Side-chain changes at the interface of a minibinder and a cyclophilin-like protein

Target sequence: MGVDVAVPTSYRVRFELEGLGEAMGELVRIYAPRTVEALVRAMPIRGRAYPAEGYVYMQVPVSMGVEKPRREVEAGSIAYWPQARALCVYFKPFKPRQEVSLLGRVTENLEVFEGVKVGTPMLVKRVS

Starting binder sequence: MSKEELKEFLEDIFEDLQDAIIIIIFPLDRLYDYLDENGDKEGAKKVKKILKKLEKIYEFLRKLRAYVFDKIDQ

This is the structural model for those sequences.
Amino acid sequence: MGVDVAVPTSYRVRFELEGLGEAMGELVRIYAPRTVEALVRAMPIRGRAYPAEGYVYMQVPVSMGVEKPRREVEAGSIAYWPQARALCVYFKPFKPRQEVSLLGRVTENLEVFEGVKVGTPMLVKRVS
Amino acid sequence: MSKEELKEFLEDIFEDLQDAIIIIIFPLDRLYDYLDENGDKEGAKKVKKILKKLEKIYEFLRKLRAYVFDKIDQ
Repeated sequence: MGVDVAVPTSYRVRFELEGLGEAMGELVRIYAPRTVEALVRAMPIRGRAYPAEGYVYMQVPVSMGVEKPRREVEAGSIAYWPQARALCVYFKPFKPRQEVSLLGRVTENLEVFEGVKVGTPMLVKRVS
Repeated sequence: MSKEELKEFLEDIFEDLQDAIIIIIFPLDRLYDYLDENGDKEGAKKVKKILKKLEKIYEFLRKLRAYVFDKIDQ
């Protein structure tokens, strides 16, 4: 079993939320390989964030089917919701009614997402 | 129905409603971008008016949820 050194195992990303601050996260390729790669290729992604109860959504410019679907996510999870073409960041544990693709986790400053209001500008970009 | 079961039942309803609005907002936002980028300022303006109304409905829905759940906890 060889390691494919040409394809990173994870990508470090930063979330910049206008008026609120920044968070750091990690997208893990093996969780959802096609979705993670498509998102990273599309970065930087600018959009408008929308708050929900325990999570935040933002539209992303990728269209993917679900990969390795999950019915439950932990606080800190980053996921993709295919029906809305949305990136979701959960700051509480959640059981999505729709199947989502788990992508990774927020690693720093998860609580910044609790301040999101309807339409908060957000930038997601790869830092490494 | 226990209070916990009632909360779960109501939460499912509000999640469905909020998700449905997001599913409408996001493609309209893409339509706005297309019209704006292609110089159709009148079309983009029409879409923006619809988006503003939907965002207000989304906000009111979240306030309604807060009201309903606050009443249960009283």

The target was a cyclophilin TM1367-like domain-containing protein from the TACK group, possibly represented here by a single domain, and the binder was a 74-residue helical miniprotein. The site lay largely on the target's strands, where Y50, Y57 and W81 offered an aromatic surface, while R48, R85 and the loop residues E53 and R97 supplied charge. In the starting model, the binder's first helix laid I22, I23, I25 and F26 against the aromatic surface, and its second helix met target R48, Y50 to E53, and V118.

All structures and binding outcomes were predictions from a modelled interface, not measurements. Each candidate was made from, and compared with, the best design up to that point, termed the incumbent.

(1) With E55->F in the second helix, the binder was predicted to bind much more weakly. The glutamate had formed a salt bridge with target R48 and a hydrogen bond with target Y50. Phenylalanine still lay against target Y50 and V118 but could make neither polar interaction. Binder D29 took up both partners, apparently without making good the loss, and the starting design remained the incumbent.

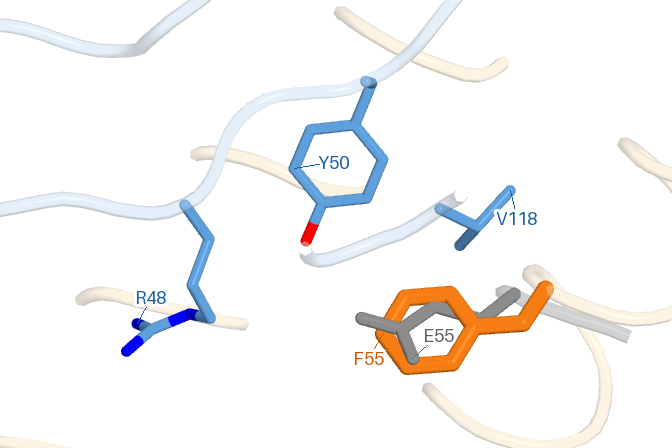
Binder change E55->F with target R48, Y50 and V118, showing the old side chain in gray, the new one in orange and target residues in blue. In every panel, a dashed line is a polar contact in that particular model; the text follows the consensus of the predictions, so the two can differ.

(2) The change D19->Q, in the binder's first helix, was predicted to be neutral. Glutamine stayed against target W81 and exchanged the aspartate's hydrogen bond to target Y57 for one to Y55, while binder Y58 picked up a bond to target Y57. One polar arrangement seemed to stand in for another, and the change was not retained.

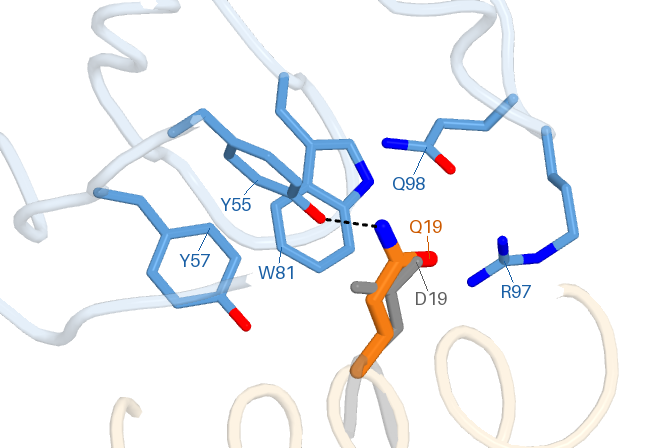
Binder change D19->Q with target Y55, Y57, W81, R97 and Q98.

(3) Computed binding went down with R62->G in the binder's second helix. The arginine had rested on target P51 and A52 and paired its charge with target E53. Glycine made no lasting contact, and binder Q18 also lost its hydrogen bond to E53. These losses probably accounted for the result, although glycine also tends to destabilize helices. The incumbent stood.

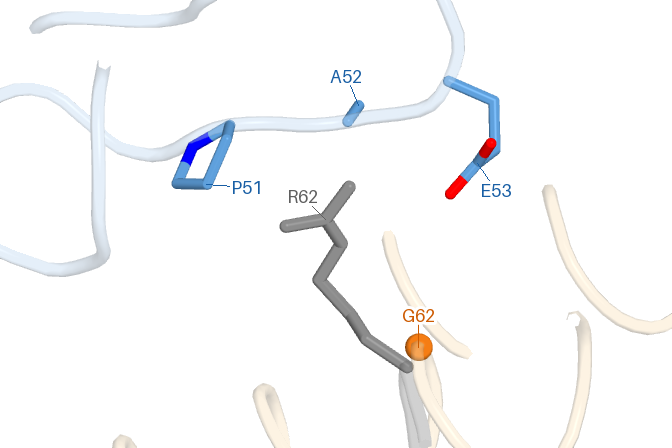
Binder change R62->G with target P51, A52 and E53.

(4) A candidate combining Q18->Y in the first helix with E59->V in the second was predicted to bind about as tightly as the incumbent. Tyrosine preserved the hydrogen bond to target E53 and added contact with A52, which binder R62 ceased to touch. Valine met target V118 as the glutamate had. The main interactions thus appeared to be conserved, and neither change was carried forward.

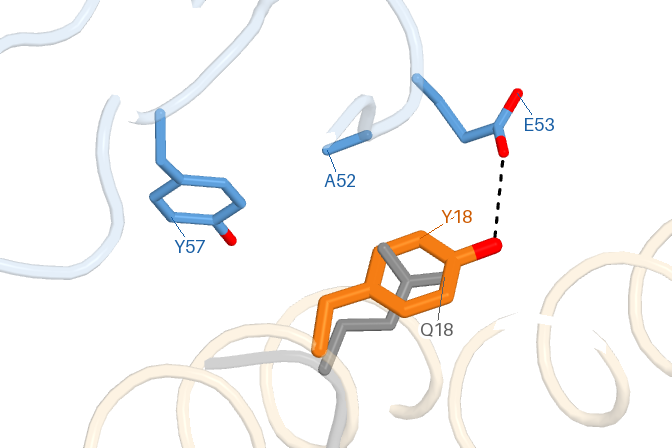
Binder change Q18->Y with target A52, E53 and Y57.

(5) Shortening a first-helix side chain through D19->A was expected to hurt. Alanine still touched target W81 but could not keep the hydrogen bond to target Y57. Since glutamine had been tolerated, the position seemed to benefit from a polar side chain without needing a negative charge. The candidate was set aside.

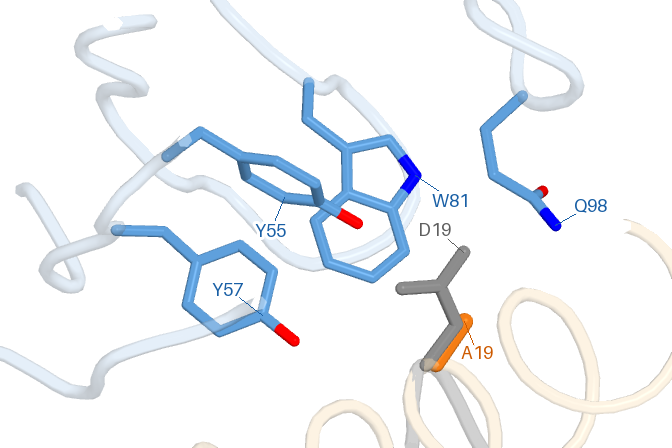
Binder change D19->A with target Y55, Y57, W81 and Q98.

(6) Together, the binder changes K53->E and Y67->F left computed binding about level. Both lay in the second helix, and neither position engaged the target steadily before or after. Reversing a charge and removing a hydroxyl presumably mattered little away from the interface, and the incumbent was kept.

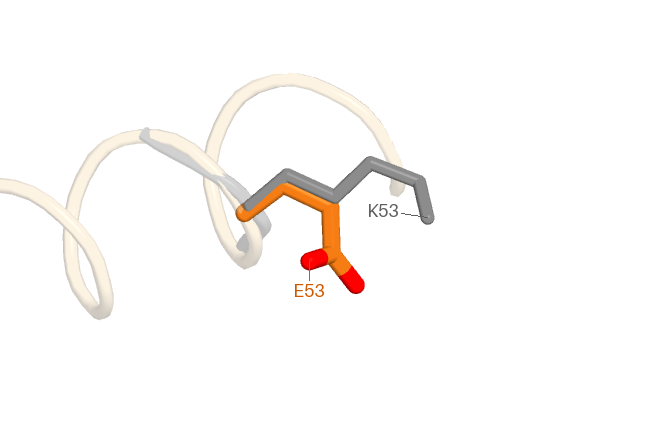
Binder change K53->E, with no target residue near enough to be drawn.

(7) The candidate bearing F26->Q and R62->V was much less likely to bind, by the model. In the first helix, F26 had nestled among target Y50, M58, Q59, A84 and A86, while R62 in the second had supplied a salt bridge to target E53. The altered binder could not be placed reliably on the target, so its contacts were unknown. Either loss could have contributed, and both changes were discarded.

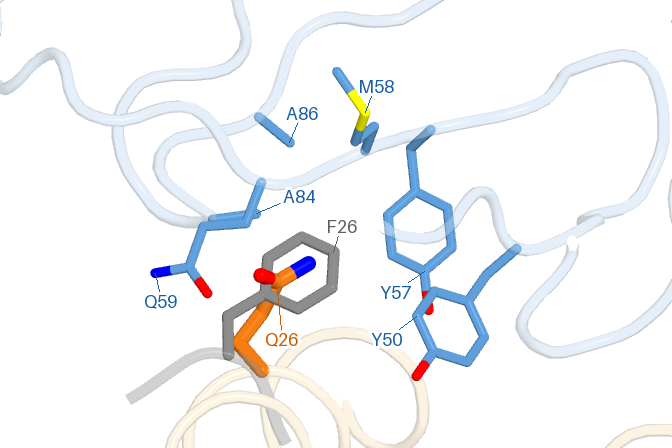
Binder change F26->Q with target Y50, Y57, M58, Q59, A84 and A86.

(8) Pairing I22->V in the first helix with R62->L in the second was predicted to be strongly deleterious. The shorter valine kept contact with target Y57 but no longer reached Y50. Leucine only grazed target P51 and V118 and offered no charge to target E53. Thinner hydrophobic contact and the missing salt bridge were both plausible causes, but their shares could not be separated. The pair was dropped.

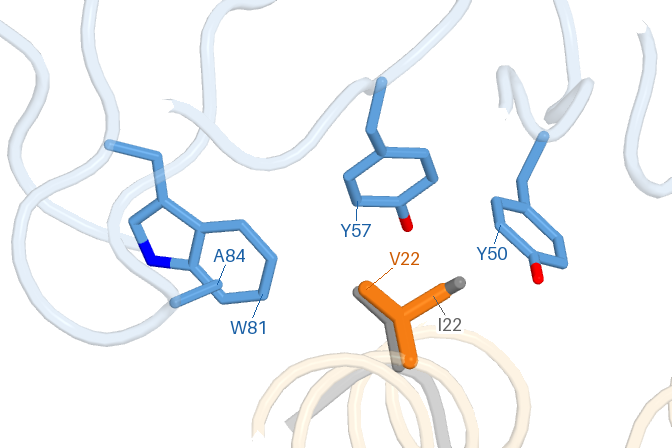
Binder change I22->V with target Y50, Y57, W81 and A84.

(9) Computed binding fell sharply with the charge reversal R62->D. Aspartate held none of the arginine's contacts with target P51, A52 and E53, and binder Q18 again lost its hydrogen bond. Glycine had given up the same contacts at a smaller cost, which suggested that an acid here was also repelled by target E53. Arginine stayed in place.

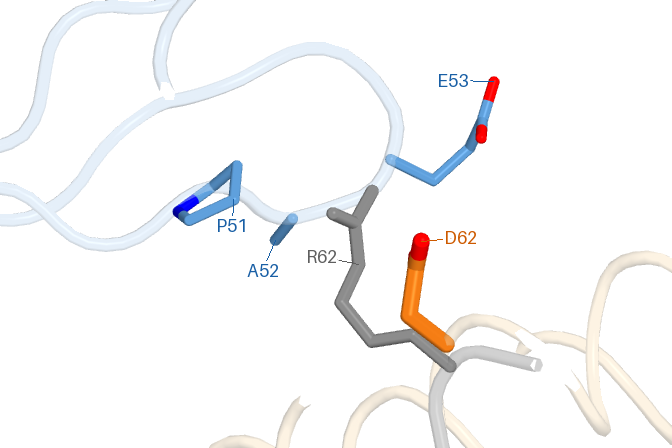
Binder change R62->D with target P51, A52 and E53.

(10) The Q18->V candidate was predicted to bind more weakly. In place of the glutamine's hydrogen bond from the first helix to target E53, valine made only a glancing contact with target Y57, and binder F26 lost touch with target A86. The tolerated tyrosine had kept that bond, so a donor able to reach E53 seemed useful. The change was not adopted.

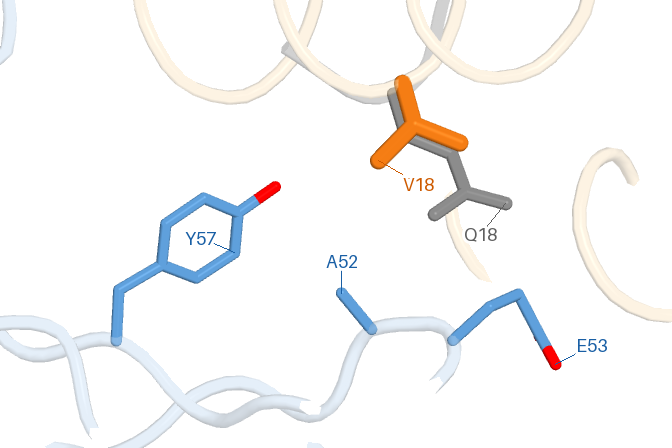
Binder change Q18->V with target A52, E53 and Y57.

(11) The change D19->T was expected neither to help nor to hurt. Threonine sat against target W81 and Q83 and hydrogen-bonded to Q98 instead of Y57. Next to it on the first helix, binder Q18 switched from target E53 to Y55 and Y57. The new bonds may have offset those lost, and the incumbent was unchanged.

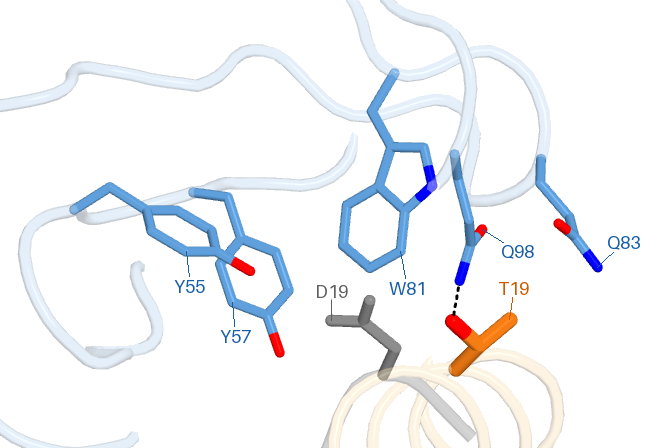
Binder change D19->T with target Y55, Y57, W81, Q83 and Q98.

(12) With E11->M and I25->F, both in the first helix, computed binding went down steeply. Methionine removed an acid from the vicinity of target E53 but found no stable partner. Whereas I25 had leaned on target Y50, phenylalanine merely brushed Y57 and Q59, and binder F26 lost its backbone hydrogen bond to target Q59 and its contact with A84. The bulkier ring may have unseated its neighbour, though neither change was tested alone. Neither was kept.

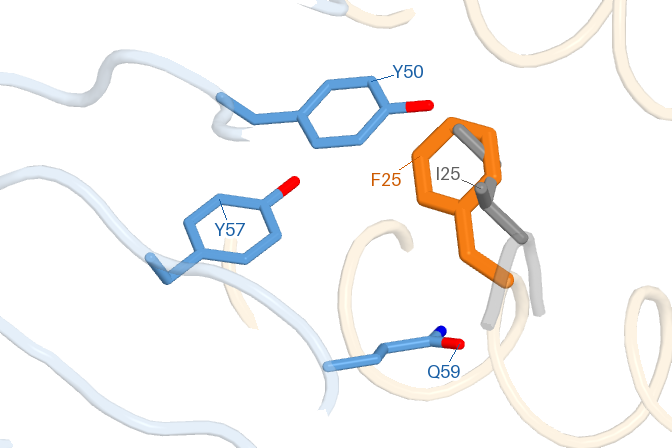
Binder change I25->F with target Y50, Y57 and Q59.

(13) The single change F26->R was expected to hurt greatly. Arginine remained against target Q59 but gave up the ring's contacts with Y50, M58, A84 and A86, and it brought a positive charge close to target R85. Binder R30 also lost its hold on target Q59. This largely nonpolar patch beside a basic residue appeared ill suited to a cation, and phenylalanine was retained.

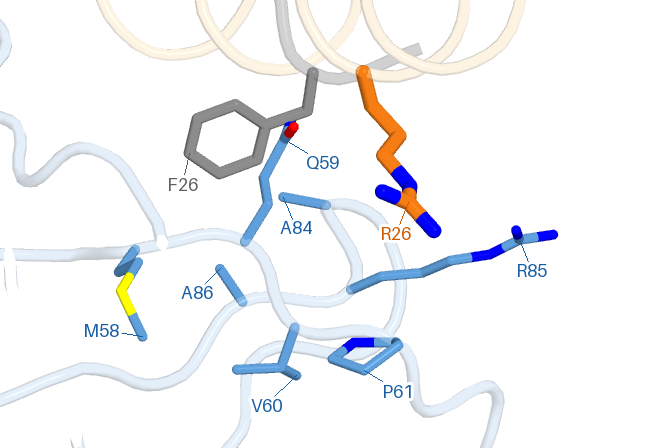
Binder change F26->R with target M58, Q59, V60, P61, A84, R85 and A86.

(14) A candidate carrying E11->K in the first helix and Y58->H in the second was less likely to bind, by the model. Lysine replaced the acid near target E53 but only skimmed target F94. Histidine preserved the tyrosine's hydrogen bond to the backbone of target P51 and its contact with V118. The cost may have arisen elsewhere, since binder Q18 lost its bond to target E53 and binder E55 its salt bridge to target R48. It could not be assigned to either change, and the incumbent stood.

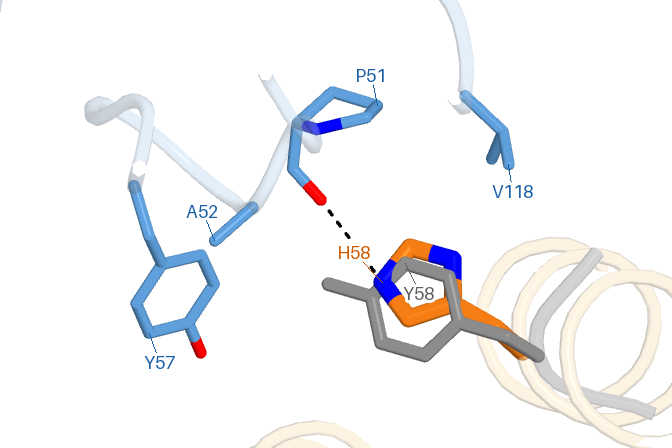
Binder change Y58->H with target P51, A52, Y57 and V118.

(15) The second-helix change R62->F was predicted to be deleterious. The ring covered target P51, A52 and E53, yet the salt bridge was gone, as was the hydrogen bond from binder Q18 to E53. Taken with the other substitutions at this position, the result implied that bulk could not replace the positive charge. The starting design was still the incumbent.

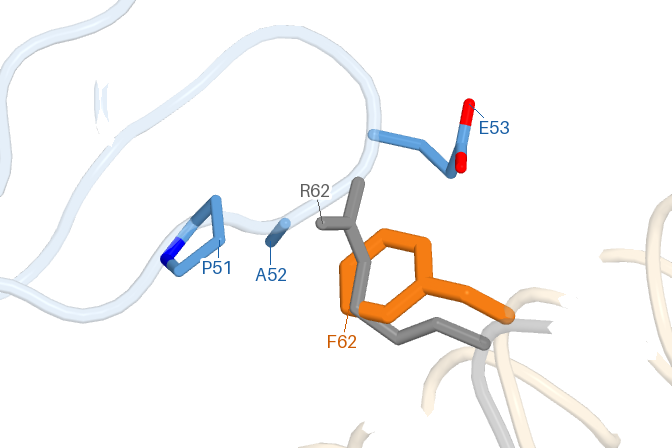
Binder change R62->F with target P51, A52 and E53.

(16) With E11->N and D29->E, both in the first helix, the binder was predicted to bind more tightly. D29 had scarcely reached target Q59, whereas glutamate, longer by a methylene group, formed a salt bridge with target R48 and hydrogen bonds with Y50 and Q59. Asparagine made no persistent contact but removed a negative charge near target E53, although binder E15 now lay close to that acid and bonded to target Y55. The added reach was a plausible explanation, but no candidate isolated it. Both changes entered the new incumbent.

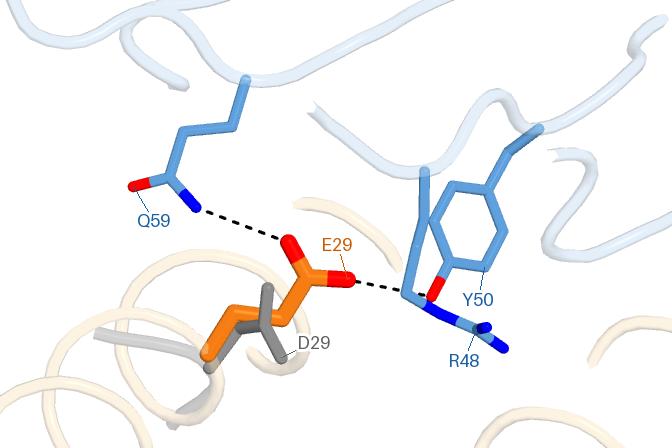
Binder change D29->E with target R48, Y50 and Q59.

(17) Applied to this incumbent, D19->Q was predicted to be beneficial. Glutamine kept the contact with target W81 and lost the hydrogen bond to target Y57, with nothing gained elsewhere, so the contacts did not explain the improvement. The same change had been neutral in the starting design, suggesting that its effect depended on the surrounding sequence. This candidate became the incumbent.

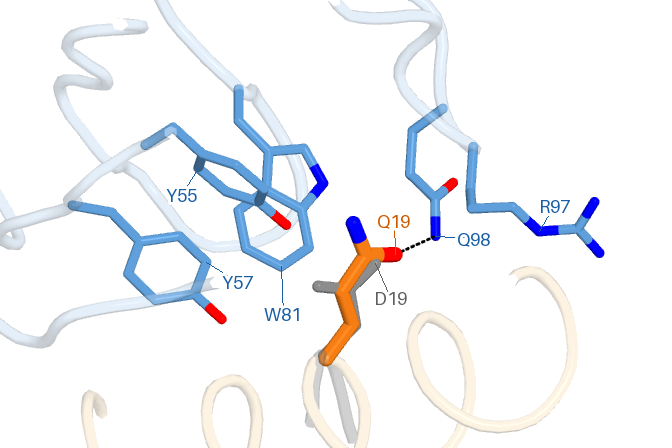
Binder change D19->Q with target Y55, Y57, W81, R97 and Q98.

(18) Computed binding went down with Q18->G in the first helix. The hydrogen bond to target E53 vanished, leaving only a faint contact with Y57. Farther along, binder F26 gained contact with target Y57 but lost A86 and its backbone bond to target Q59. As with valine, the missing donor probably mattered, and glycine may also have loosened the helix. The change was not kept.

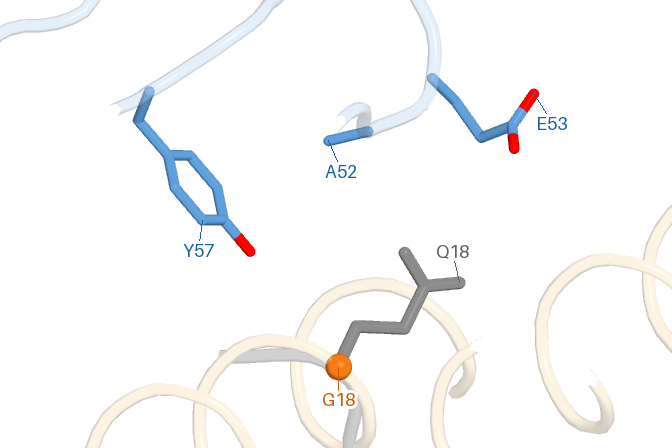
Binder change Q18->G with target A52, E53 and Y57.

The best design overall was candidate 17, which carried E11->N, D19->Q and D29->E. It was predicted to bind more tightly than the starting design, and its interface was modelled with confidence.

Final binder sequence: MSKEELKEFLNDIFEDLQQAIIIIIFPLERLYDYLDENGDKEGAKKVKKILKKLEKIYEFLRKLRAYVFDKIDQ

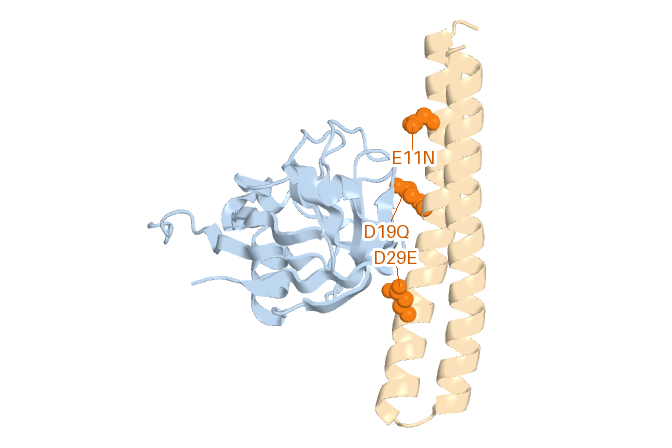
The whole final complex, with the target in pale blue, the binder in pale orange and the side chains that differ from the start as orange spheres.

The predictions favored a hydrophobic centre on the binder's first helix, with F26 seated among target Y50, M58, Q59, A84 and A86, and isoleucines at 22, 23 and 25 covering target Y50, Y57 and W81. Around that centre they favored complementary polar groups: binder R62 and a hydrogen-bond donor at 18 facing target E53, and binder E55 facing target R48 and Y50. A glutamate at binder position 29 joined the latter network, though its predicted benefit was seen only together with N11. Position 19 suited a polar side chain, with glutamine preferred in the final context. Binder D12 and D16 paired with target R97, but were never varied.

The predictions disfavored a positive charge at binder position 26, an acid or an uncharged residue at 62, and the loss of polar groups at 18, 19 or 55. A smaller residue at 22, a larger one at 25 and histidine at 58 were also suspect, although each appeared only alongside another change.